Target, a HIT domain-containing protein from Gammaproteobacteria: MFLLDERLNNDSIIVGDFPLCRLLLKNDKNYPWFILVPRREGVTEIFNLSSEDQQQLLVEMSVFSELLKTLFKADKMNIGALGNMVSQLHIHVIARVKTDVTWPQSVWDKLPAKPYANHEIEVIKEQLKSVMPTDFLFK

Starting antibody Fv, with heavy chain (HC) and light chain (LC) each numbered sequentially: VH: EVQLVESGGGLVQPGGSLRLSCAASGFSSYFRGLHWVRQAPGKGLEWVASISVSDGKTSYADSVKGRFTISADTSKNTAYLQMNSLRAEDTAVYYCARAFFWSLDYWGQGTLVTVSS VL: DIQMTQSPSSLSASVGDRVTITCRASQSIPIIVAWYQQKPGKAPKLLIYSNSYLQSGVPSRFSGSRSGTDFTLTISSLQPEDFATYYCQQNPNGILTFGQGTKVEIK

Computed backbone of the complex, before any changes:
């Protein structure tokens, strides 16, 4: 039974589910910052996934990253998995622009999170609804 | 191995009804959606309808809204297309196909629907 | 209400030629295109998904690319088995739209 880690749930807005991954929006409007969480019980590392699931994860990461680059007009995408605090496998997908507050540095531990207002979350969700595929389930 | 098999096509008079079936097998946990696409003789591909298998959400092309209904029975791994008030322009081979991101990766063989007096 | 304009409607080429087929979308914001091959009497077969991703089992001579609202399918060296009709497809808002098709004939 898949259960989303409590810290990920508390720090993010649930957007929906790809076939494998749950998509979260990190509640930090300093960056368009999304998180993919493979919906598999007990998975803490990519190598814990089956070969089929690892391939599916890469496709979901790659396709979603390209969509975000276009949607948010990013100069670069940053992708990473840091599991020291939250051990559940989760992949950060972050749209970076040369004018964002920490360019060219990583986003890790640089600034306190700046929460979205509810209407800002709805704008992002509506943008995603216009472009997401049939096999993505909004939650 | 993923397979989609359509059935239920045939000859019907204008104003009549048909129900198409799409039986799915070999699907992994990634199966989330199914589409109907039709192709009139000598013509291109036209999308008809879709259903999300997990929540039942449906979408229809304007040309079929109000006349066609897509549904699914998850216990039978089967999707259906109920076609009412059929017209001559509905004559086509009807394919069912699996959603794969923004595309359709597995297609059935098609079933012919002919609407003629 | 996005339109896909596919060109050319048909072309003739020799084995070994580089073939290019283009789809143009009517809008400029984020559009994801797939490409299909269809042989007479057969169901369509997915070649390229998400603009440039090669479907499993598809020969590497096929490639897809995007420039703005122009999407291109390229066959780098045409083979006899590539005689077929090709379709582009997009899925804005869960609604699929196909191009009109391009028939590729071998000289």
């Amino acid at each position: 039974m898949f259960l989303l880690d409590e810290r990920l749930n508390n720090d993010s807005i649930i957007v929906g589910d790809f076939p494998l991954c749950r998509l979260l929006l990190k509640n930090d409007k300093n960056y368009p910052w999304f998180i993919l969480v493979p919906r598999r019980e007990g998975v803490t590392e990519i190598f814990n996934l089956s070969s089929e699931d690892q391939q599916q994860l890469l496709v979901e990461m790659s396709v979603f990253s390209e969509l975000l680059k276009t949607l948010f007009k990013a100069d670069k995408m940053n992708i990473g998995a840091l599991g020291n605090m939250v051990s559940q496998l989760h992949i950060h997908v972050i749209a970076r622009v040369k004018t964002d507050v920490t360019w060219p540095q990583s986003v890790w531990d640089k600034l306190p999170a700046k929460p979205y207002a509810n209407h800002e979350i709805e704008v992002i969700k509506e943008q995603l609804k216009s472009v997401m595929p049939t096999d993505f389930l909004f939650k | 191995e993923v397979q989609l098999v359509e059935s239920g096509g045939g000859l019907v008079q204008p104003g009549g009804s048909l129900r198409l079936s799409c039986a799915a097998s070999g699907f992994s946990s990634y199966f989330r959606g199914l589409h109907w696409v039709r192709q009139a003789p000598g013509k291109g591909l036209e999308w008809v309808a879709s259903i999300s298998v997990s929540d039942g959400k449906t979408s229809y092309a304007d040309s079929v809204k109000g006349r066609f209904t897509i549904s699914a029975d998850t216990s039978k791994n089967t999707a259906y297309l109920q076609m009412n008030s059929l017209r001559a322009e509905d004559t086509a081979v009807y394919y069912c196909a699996r959603a794969f991101f923004w595309s359709l990766d597995y297609w059935g063989q098609g079933t012919l629907v002919t609407v003629s007096s | 209400d996005i339109q896909m304009t596919q060109s050319p409607s048909s072309l003739s080429a020799s084995v070994g030629d580089r073939v290019t087929i283009t789809c143009r979308a009517s809008q400029s914001i984020p559009i994801i295109v797939a490409w299909y091959q269809q042989k007479p009497g057969k169901a369509p077969k997915l070649l390229i998904y998400s603009n440039s991703y090669l479907q499993s089992g598809v020969p590497s001579r096929f490639s897809g690319s995007r420039s703005g609202t122009d999407f291109t399918l390229t066959i780098s060296s045409l083979q006899p088995e590539d005689f077929a009709t090709y379709y582009c497809q997009q899925n804005p808002n869960g609604i699929l739209t196909f191009g009109q098709g391009t028939k590729v004939e071998i000289k």

None of these binders has been made or assayed, and every structure and binding effect is a computed prediction.

## Variant 1: LC 93

LC N93, in CDR-L3, grazes the target's K129, S130 and V131. Does swapping N to S at position 93 make a better binder?

Prediction: No, it's about the same. Serine packs against target S130 and hydrogen-bonds to its backbone, but such bonds may only replace ones to water. The starting design remains the incumbent, the best so far, on which each variant is built.

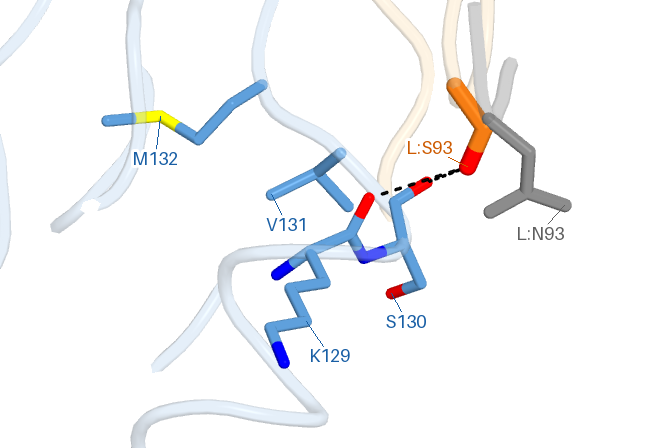
LC N to S at position 93 beside target K129 to M132, with the old side chain gray, the new one orange and target residues blue. Dashes in these pictures mark polar contacts in a single prediction; the text follows the consensus of the predictions, so the two can differ.

## Variant 2: HC 100

HC F100, in CDR-H3, makes only glancing contact with target D135. How should F to E at position 100 compare with the incumbent?

Prediction: Binding is likely much improved, and this becomes the incumbent. Glutamate packs on target P19, though it lies near the like-charged D135. HC R32 gains a hydrogen bond to the D135 backbone and contact with target L137, while HC Y30 loses P19 and L20. The acid may help position that arginine.

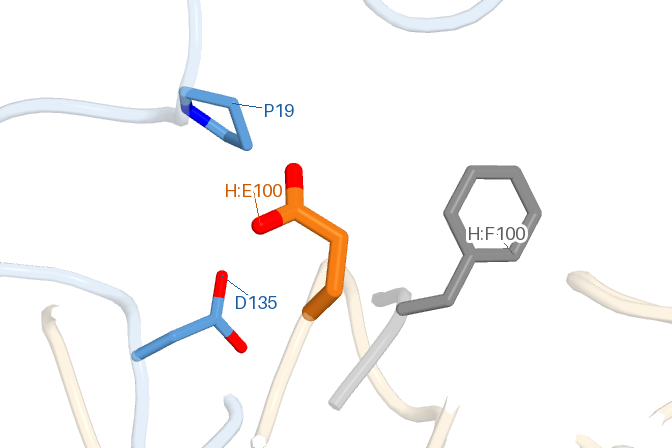
HC F to E at position 100, with target P19 and D135.

## Variant 3: HC 54

HC S54, in CDR-H2, rests against target L137. If we swap S to R at position 54, do we lose predicted affinity?

Prediction: Yes, it falls sharply. No reliable bound arrangement emerges, so new contacts are unknown. A long, charged side chain may fit poorly beside the leucine.

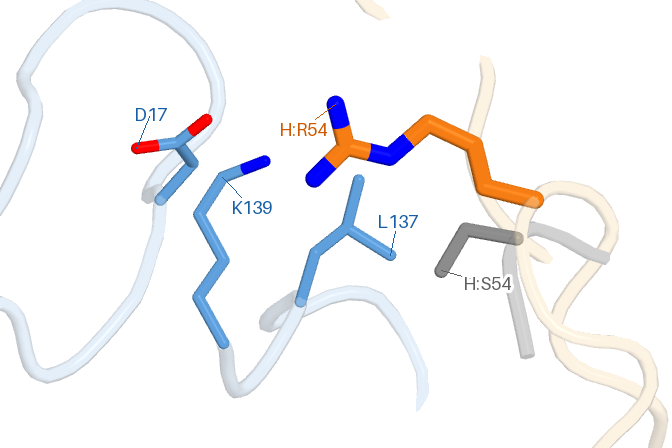
HC S to R at position 54, overlaid on the earlier design's pose, with target D17, L137 and K139.

## Variant 4: HC 101

HC F101, in CDR-H3, packs against target F18, P19, V59, E60 and V63, and its backbone hydrogen-bonds to D135. Should F to K at position 101 be avoided?

Prediction: Yes, expected binding drops steeply, and the complex cannot be modelled with confidence. This largely nonpolar patch probably favors a ring over a charge that is costly to bury.

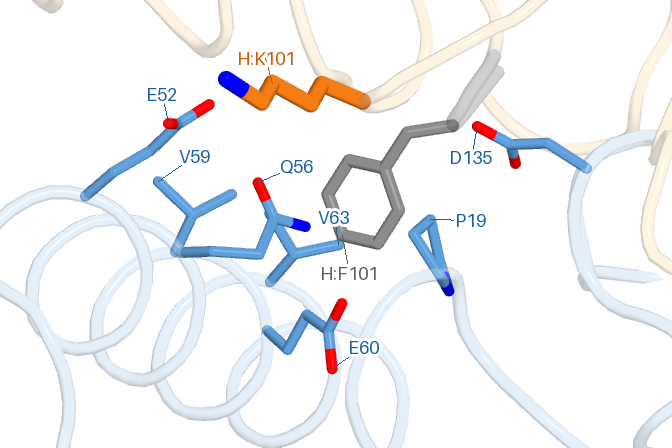
HC F to K at position 101, with target residues including P19, V59, E60 and V63.

## Variant 5: HC 102

HC W102, in CDR-H3, lies against target F18, V63, L67, M132 and P133 and hydrogen-bonds to the V131 backbone. Does W to M at position 102 improve the binder?

Prediction: No, it makes a far worse one, with no dependable placement on the target. Methionine is hydrophobic too, but lacks the broad ring and NH donor that seem to suit this pocket.

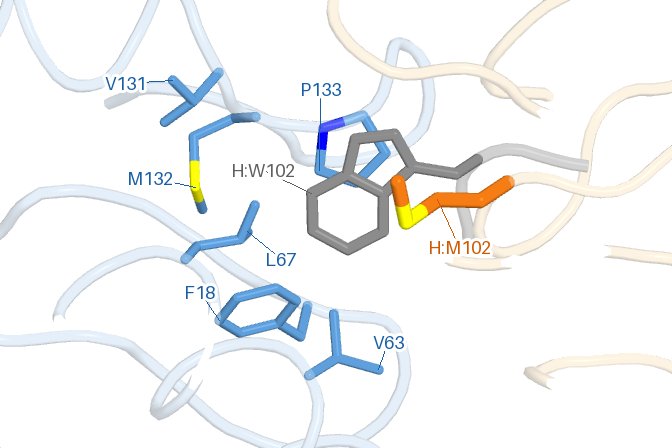
HC W to M at position 102, with target F18, V63, L67 and V131 to P133.

## Variant 6: HC 99

HC A99, in CDR-H3, packs on target T134. What is the expected effect of A to G at position 99?

Prediction: Binding is likely improved, giving a new incumbent. Glycine only brushes target D135, and HC H35 loses its hydrogen bond to T134, so the contacts don't explain the gain. Extra room or backbone freedom may help the loop settle.

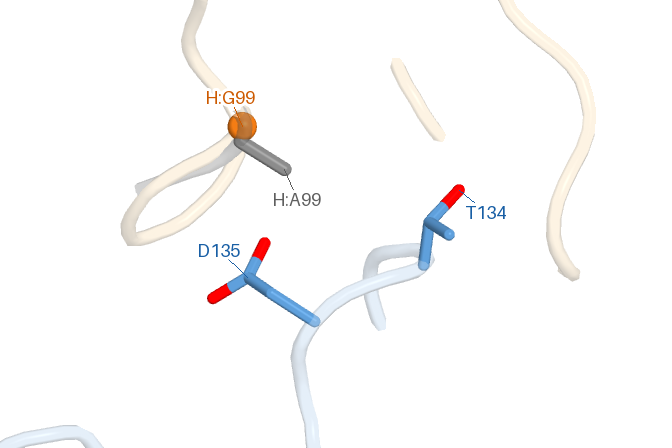
HC A to G at position 99, with target T134 and D135.

## Variant 7: HC 32 and 35, LC 49 and 91

HC R32 hydrogen-bonds to the backbone of target D17, F18 and D135, and HC H35 packs on T134. Framework residue LC Y49 grazes target V59, while LC N91 touches P133 and hydrogen-bonds to T134. Do we lose predicted affinity with HC R to K at position 32 and H to Q at 35, plus LC Y to K at 49 and N to H at 91?

Prediction: Yes, a great deal. HC Q35 and S52 gain hydrogen bonds to target T134, but HC K32 and LC H91 keep none of their predecessors' bonds. LC K49 grazes target Q56, and LC Y53 loses S62 and V63. Lysine probably cannot replace arginine's several donors, though no swap can be blamed alone.

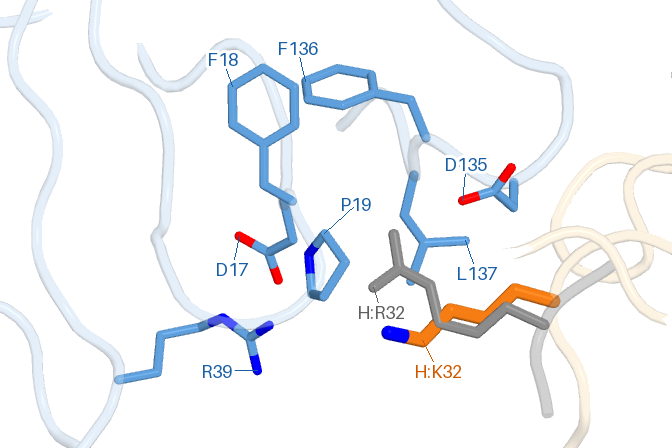
HC R to K at position 32, with target residues including D17, F18, R39 and D135.

## Variant 8: HC 52, 54 and 101, LC 50

HC S52 skims target T134, HC S54 meets L137, HC F101 covers the patch around V59, and LC S50 skims V63. Should we avoid combining HC S to R at position 52, S to H at 54 and F to Y at 101 with LC S to A at 50?

Prediction: Yes, modelled binding is far weaker, and no trustworthy complex results. A crowded CDR-H2 or a buried tyrosine hydroxyl could be responsible, but the effects cannot be separated.

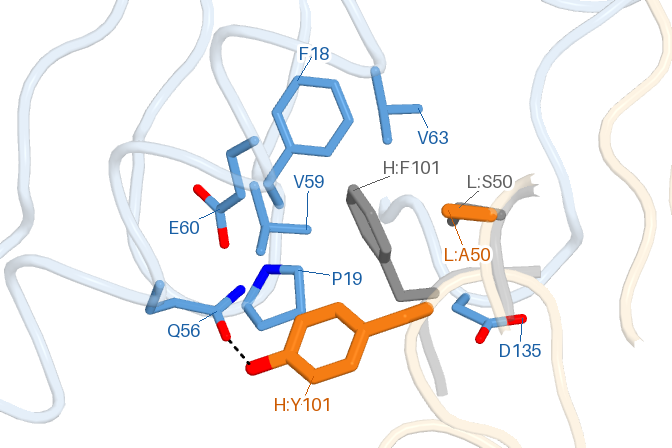
HC F to Y at position 101 and LC S to A at position 50, with target residues including F18, P19, V59 and V63.

## Variant 9: HC 54

HC S54 still touches target L137. Does S to R at position 54 make a better binder now that the incumbent carries HC G99?

Prediction: No, a far worse one again, with its placement uncertain. The apparent mismatch beside L137 persists despite the altered CDR-H3.

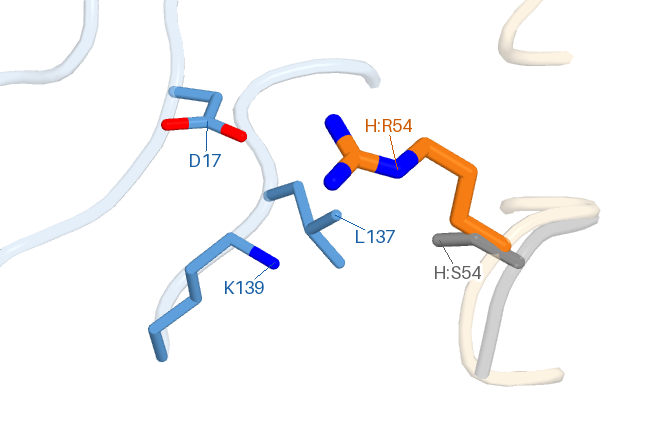
HC S to R at position 54, superimposed on the earlier design's pose, with target D17, L137 and K139.

## Variant 10: HC 100

HC E100 packs on target P19, close to the negative D135. How should E to S at position 100 fare against the incumbent?

Prediction: Binding is likely much impaired. Serine removes the like-charge pairing but loses P19 and hardly reaches D135, while LC I32 and Y53 lose target V63. Since phenylalanine also does much worse here, glutamate's reach and charge may both matter.

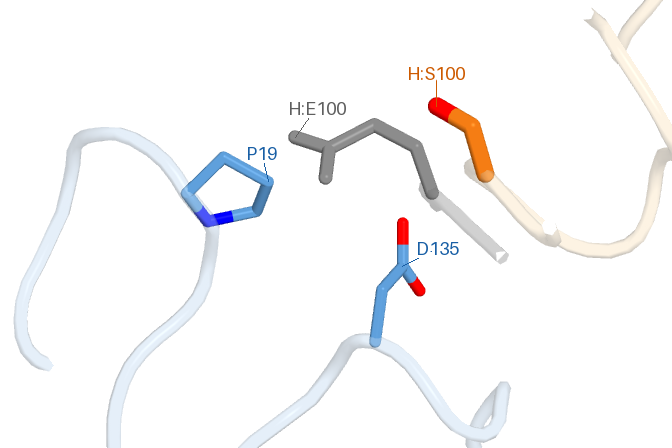
HC E to S at position 100, with target P19 and D135.

## Variant 11: HC 102

HC W102 sits among target F18, L67, M132 and P133, bonded to the V131 backbone. If we swap W to V at position 102, do we lose predicted affinity?

Prediction: Yes, it falls heavily, and no convincing complex is found. Like methionine, valine probably underfills the pocket, and its side chain offers no hydrogen bond.

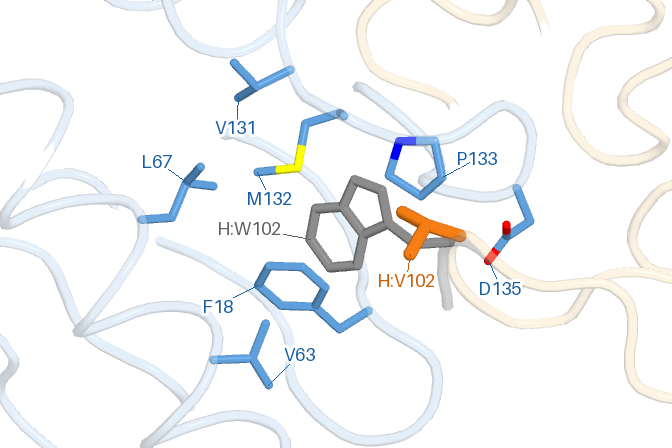
HC W to V at position 102, overlaid on the earlier design's pose, with target residues including F18, L67, V131 and M132.

## Variant 12: HC 33

HC G33, in CDR-H1, lightly touches target D135. Should G to T at position 33 be avoided?

Prediction: Yes, expected binding drops a long way, leaving the bound arrangement unresolved. A branched side chain may be too bulky this close to the target's loop.

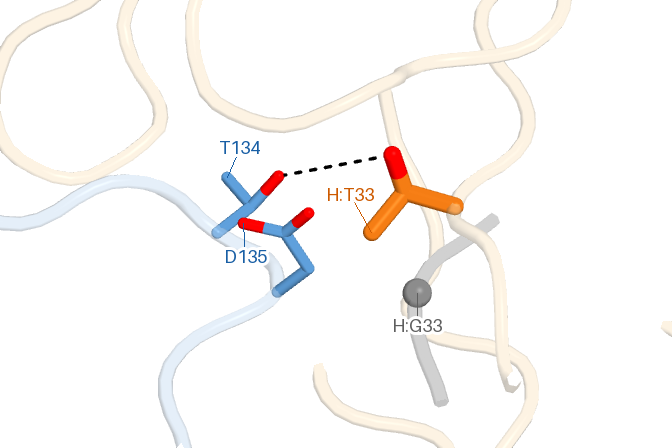
HC G to T at position 33, with target T134 and D135.

## Variant 13: HC 99 and 101, LC 91 and 94

HC G99 brushes target D135, and HC F101 covers the patch around V59. LC N91 hydrogen-bonds to target T134, and LC G94 grazes M132 and T134. Does the binder improve with HC G to D at position 99 and F to L at 101, plus LC N to Y at 91 and G to S at 94?

Prediction: No, it becomes far worse and cannot be placed reliably. Added bulk around target T134 and D135 and the lost ring at HC 101 are both plausible causes.

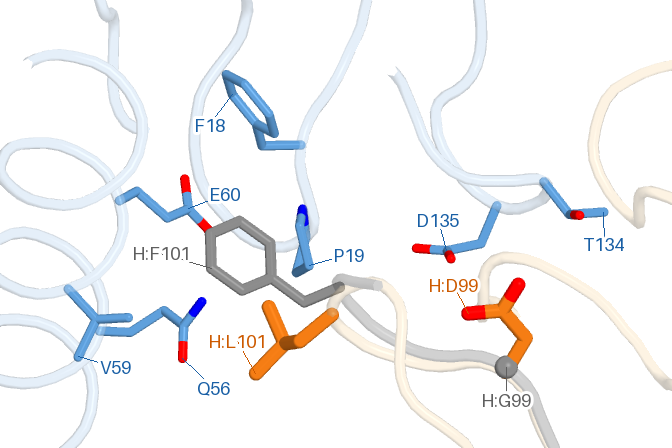
HC F to L at position 101 and G to D at position 99, overlaid on the earlier design's pose, with target residues including F18, V59, T134 and D135.

## Variant 14: HC 99, LC 32, 53 and 94

LC I32 packs on target V63, and LC Y53 packs on V59 and V63 while hydrogen-bonding to S62. HC G99 lightly touches target D135, as LC G94 does M132 and T134. What should we expect from HC G to N at position 99 with LC I to R at 32, Y to L at 53 and G to T at 94?

Prediction: Binding is likely much impaired, and the model offers no credible complex. A charge beside target V63, the missing tyrosine or the replaced glycines could each contribute.

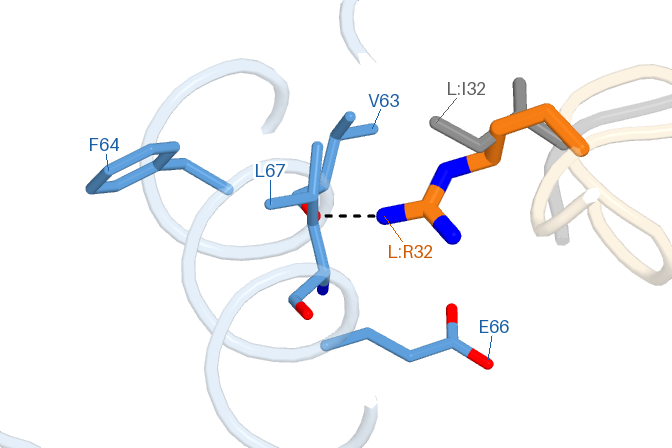
LC I to R at position 32, with target V63, F64, E66 and L67.

## Variant 15: HC 31 and 33, LC 91 and 92

HC F31 has no consistent target contact, and HC G33 grazes target D135. LC N91 touches target P133 and hydrogen-bonds to T134, while LC P92 packs on V131. Do we lose predicted affinity with HC F to I at position 31 and G to A at 33, plus LC N to D at 91 and P to T at 92?

Prediction: No, we gain it, and this becomes the incumbent. HC A33 packs on target T134 and D135, perhaps fitting where threonine is too large. LC D91 keeps the T134 bonds despite the nearby negative D135, LC T92 keeps V131, and HC I31 still makes no steady contact. Target D135 gains a salt bridge with HC R32 and a backbone hydrogen bond with HC W102. A snugger hold on this loop may explain the gain, which belongs to the swaps as a group.

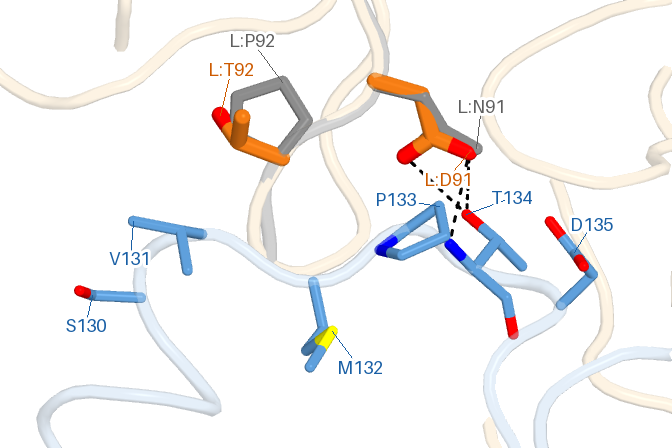
LC N to D at position 91 and P to T at position 92, with target S130 to D135.

## Variant 16: LC 50

LC S50, in CDR-L2, packs on target V63. Should S to H at position 50 be avoided?

Prediction: Yes, expected binding drops. Histidine keeps V63 and adds a hydrogen bond to target E66, so the contacts don't account for the loss. Accommodating the ring may cost more than the bond returns.

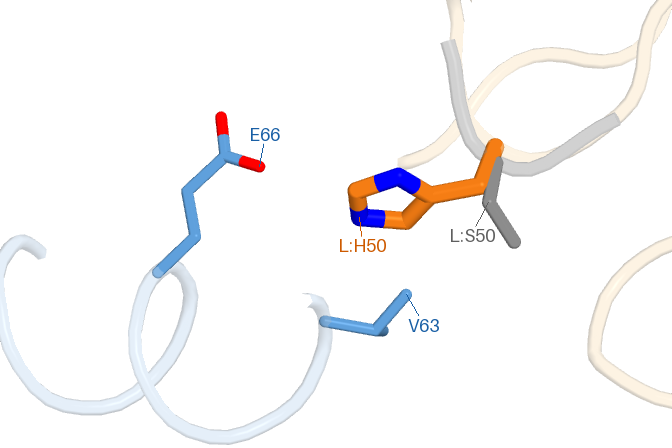
LC S to H at position 50, with target V63 and E66.

## Variant 17: HC 54

HC S54 now only just reaches target L137. Does S to T at position 54 make a better binder?

Prediction: No, it's essentially no different, and the incumbent stays. Threonine packs on L137, suggesting that this site tolerates a small addition without rewarding it.

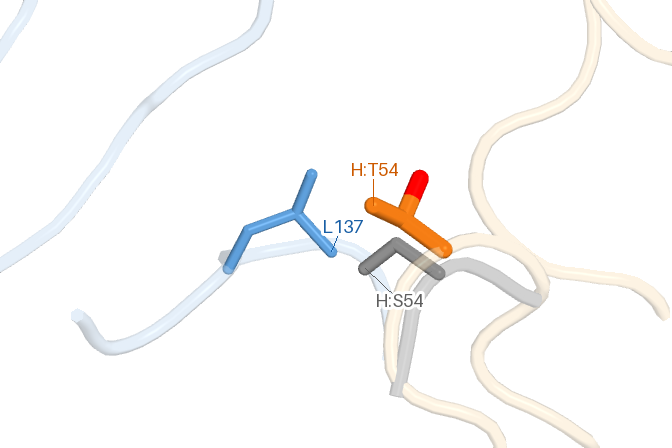
HC S to T at position 54, with target L137.

## The resulting design

The best design is variant 15, which carries HC I31, A33, G99 and E100 with LC D91 and T92. It is predicted to bind far better than the start, with a confidently modelled interface.

Its sequence: VH: EVQLVESGGGLVQPGGSLRLSCAASGFSSYIRALHWVRQAPGKGLEWVASISVSDGKTSYADSVKGRFTISADTSKNTAYLQMNSLRAEDTAVYYCARGEFWSLDYWGQGTLVTVSS VL: DIQMTQSPSSLSASVGDRVTITCRASQSIPIIVAWYQQKPGKAPKLLIYSNSYLQSGVPSRFSGSRSGTDFTLTISSLQPEDFATYYCQQDTNGILTFGQGTKVEIK

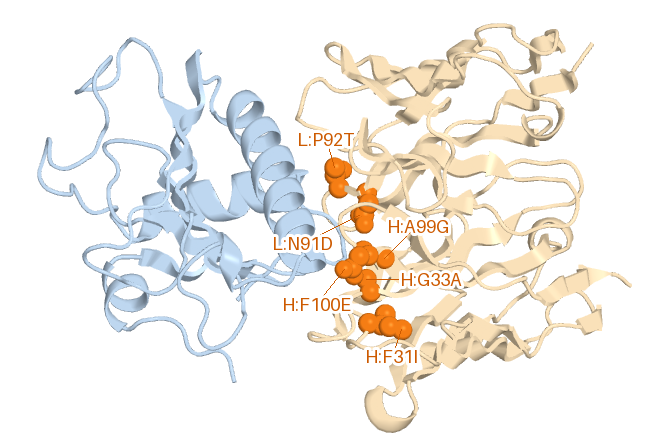
The whole final complex, with the target pale blue, the binder pale orange and side chains that differ from the start as orange spheres.

## What this target wants

The predictions favor two aromatic anchors in CDR-H3. HC F101 covers target F18, P19, V59 and V63, while HC W102 fills the pocket by L67, M132 and P133 and bonds to the V131 backbone. Beside them, glutamate is preferred at HC 100, even near target D135.

Around target T134 and D135, they favor small residues and hydrogen bonding: glycine at HC 99, glycine or alanine at HC 33, arginine at HC 32 and asparagine or aspartate at LC 91. Support for alanine and for the last two positions comes only from combined swaps. LC P30 and Y53 add packing along the target's helix, and LC R66 pairs with its E66, though none is varied alone.

Serine or threonine suits HC 54, and asparagine or serine suits LC 93. The predictions argue against lysine at HC 101, smaller side chains at HC 102, serine at HC 100, threonine at HC 33, arginine at HC 54 and histidine at LC 50. An extra hydrogen bond alone is no assurance of better predicted binding.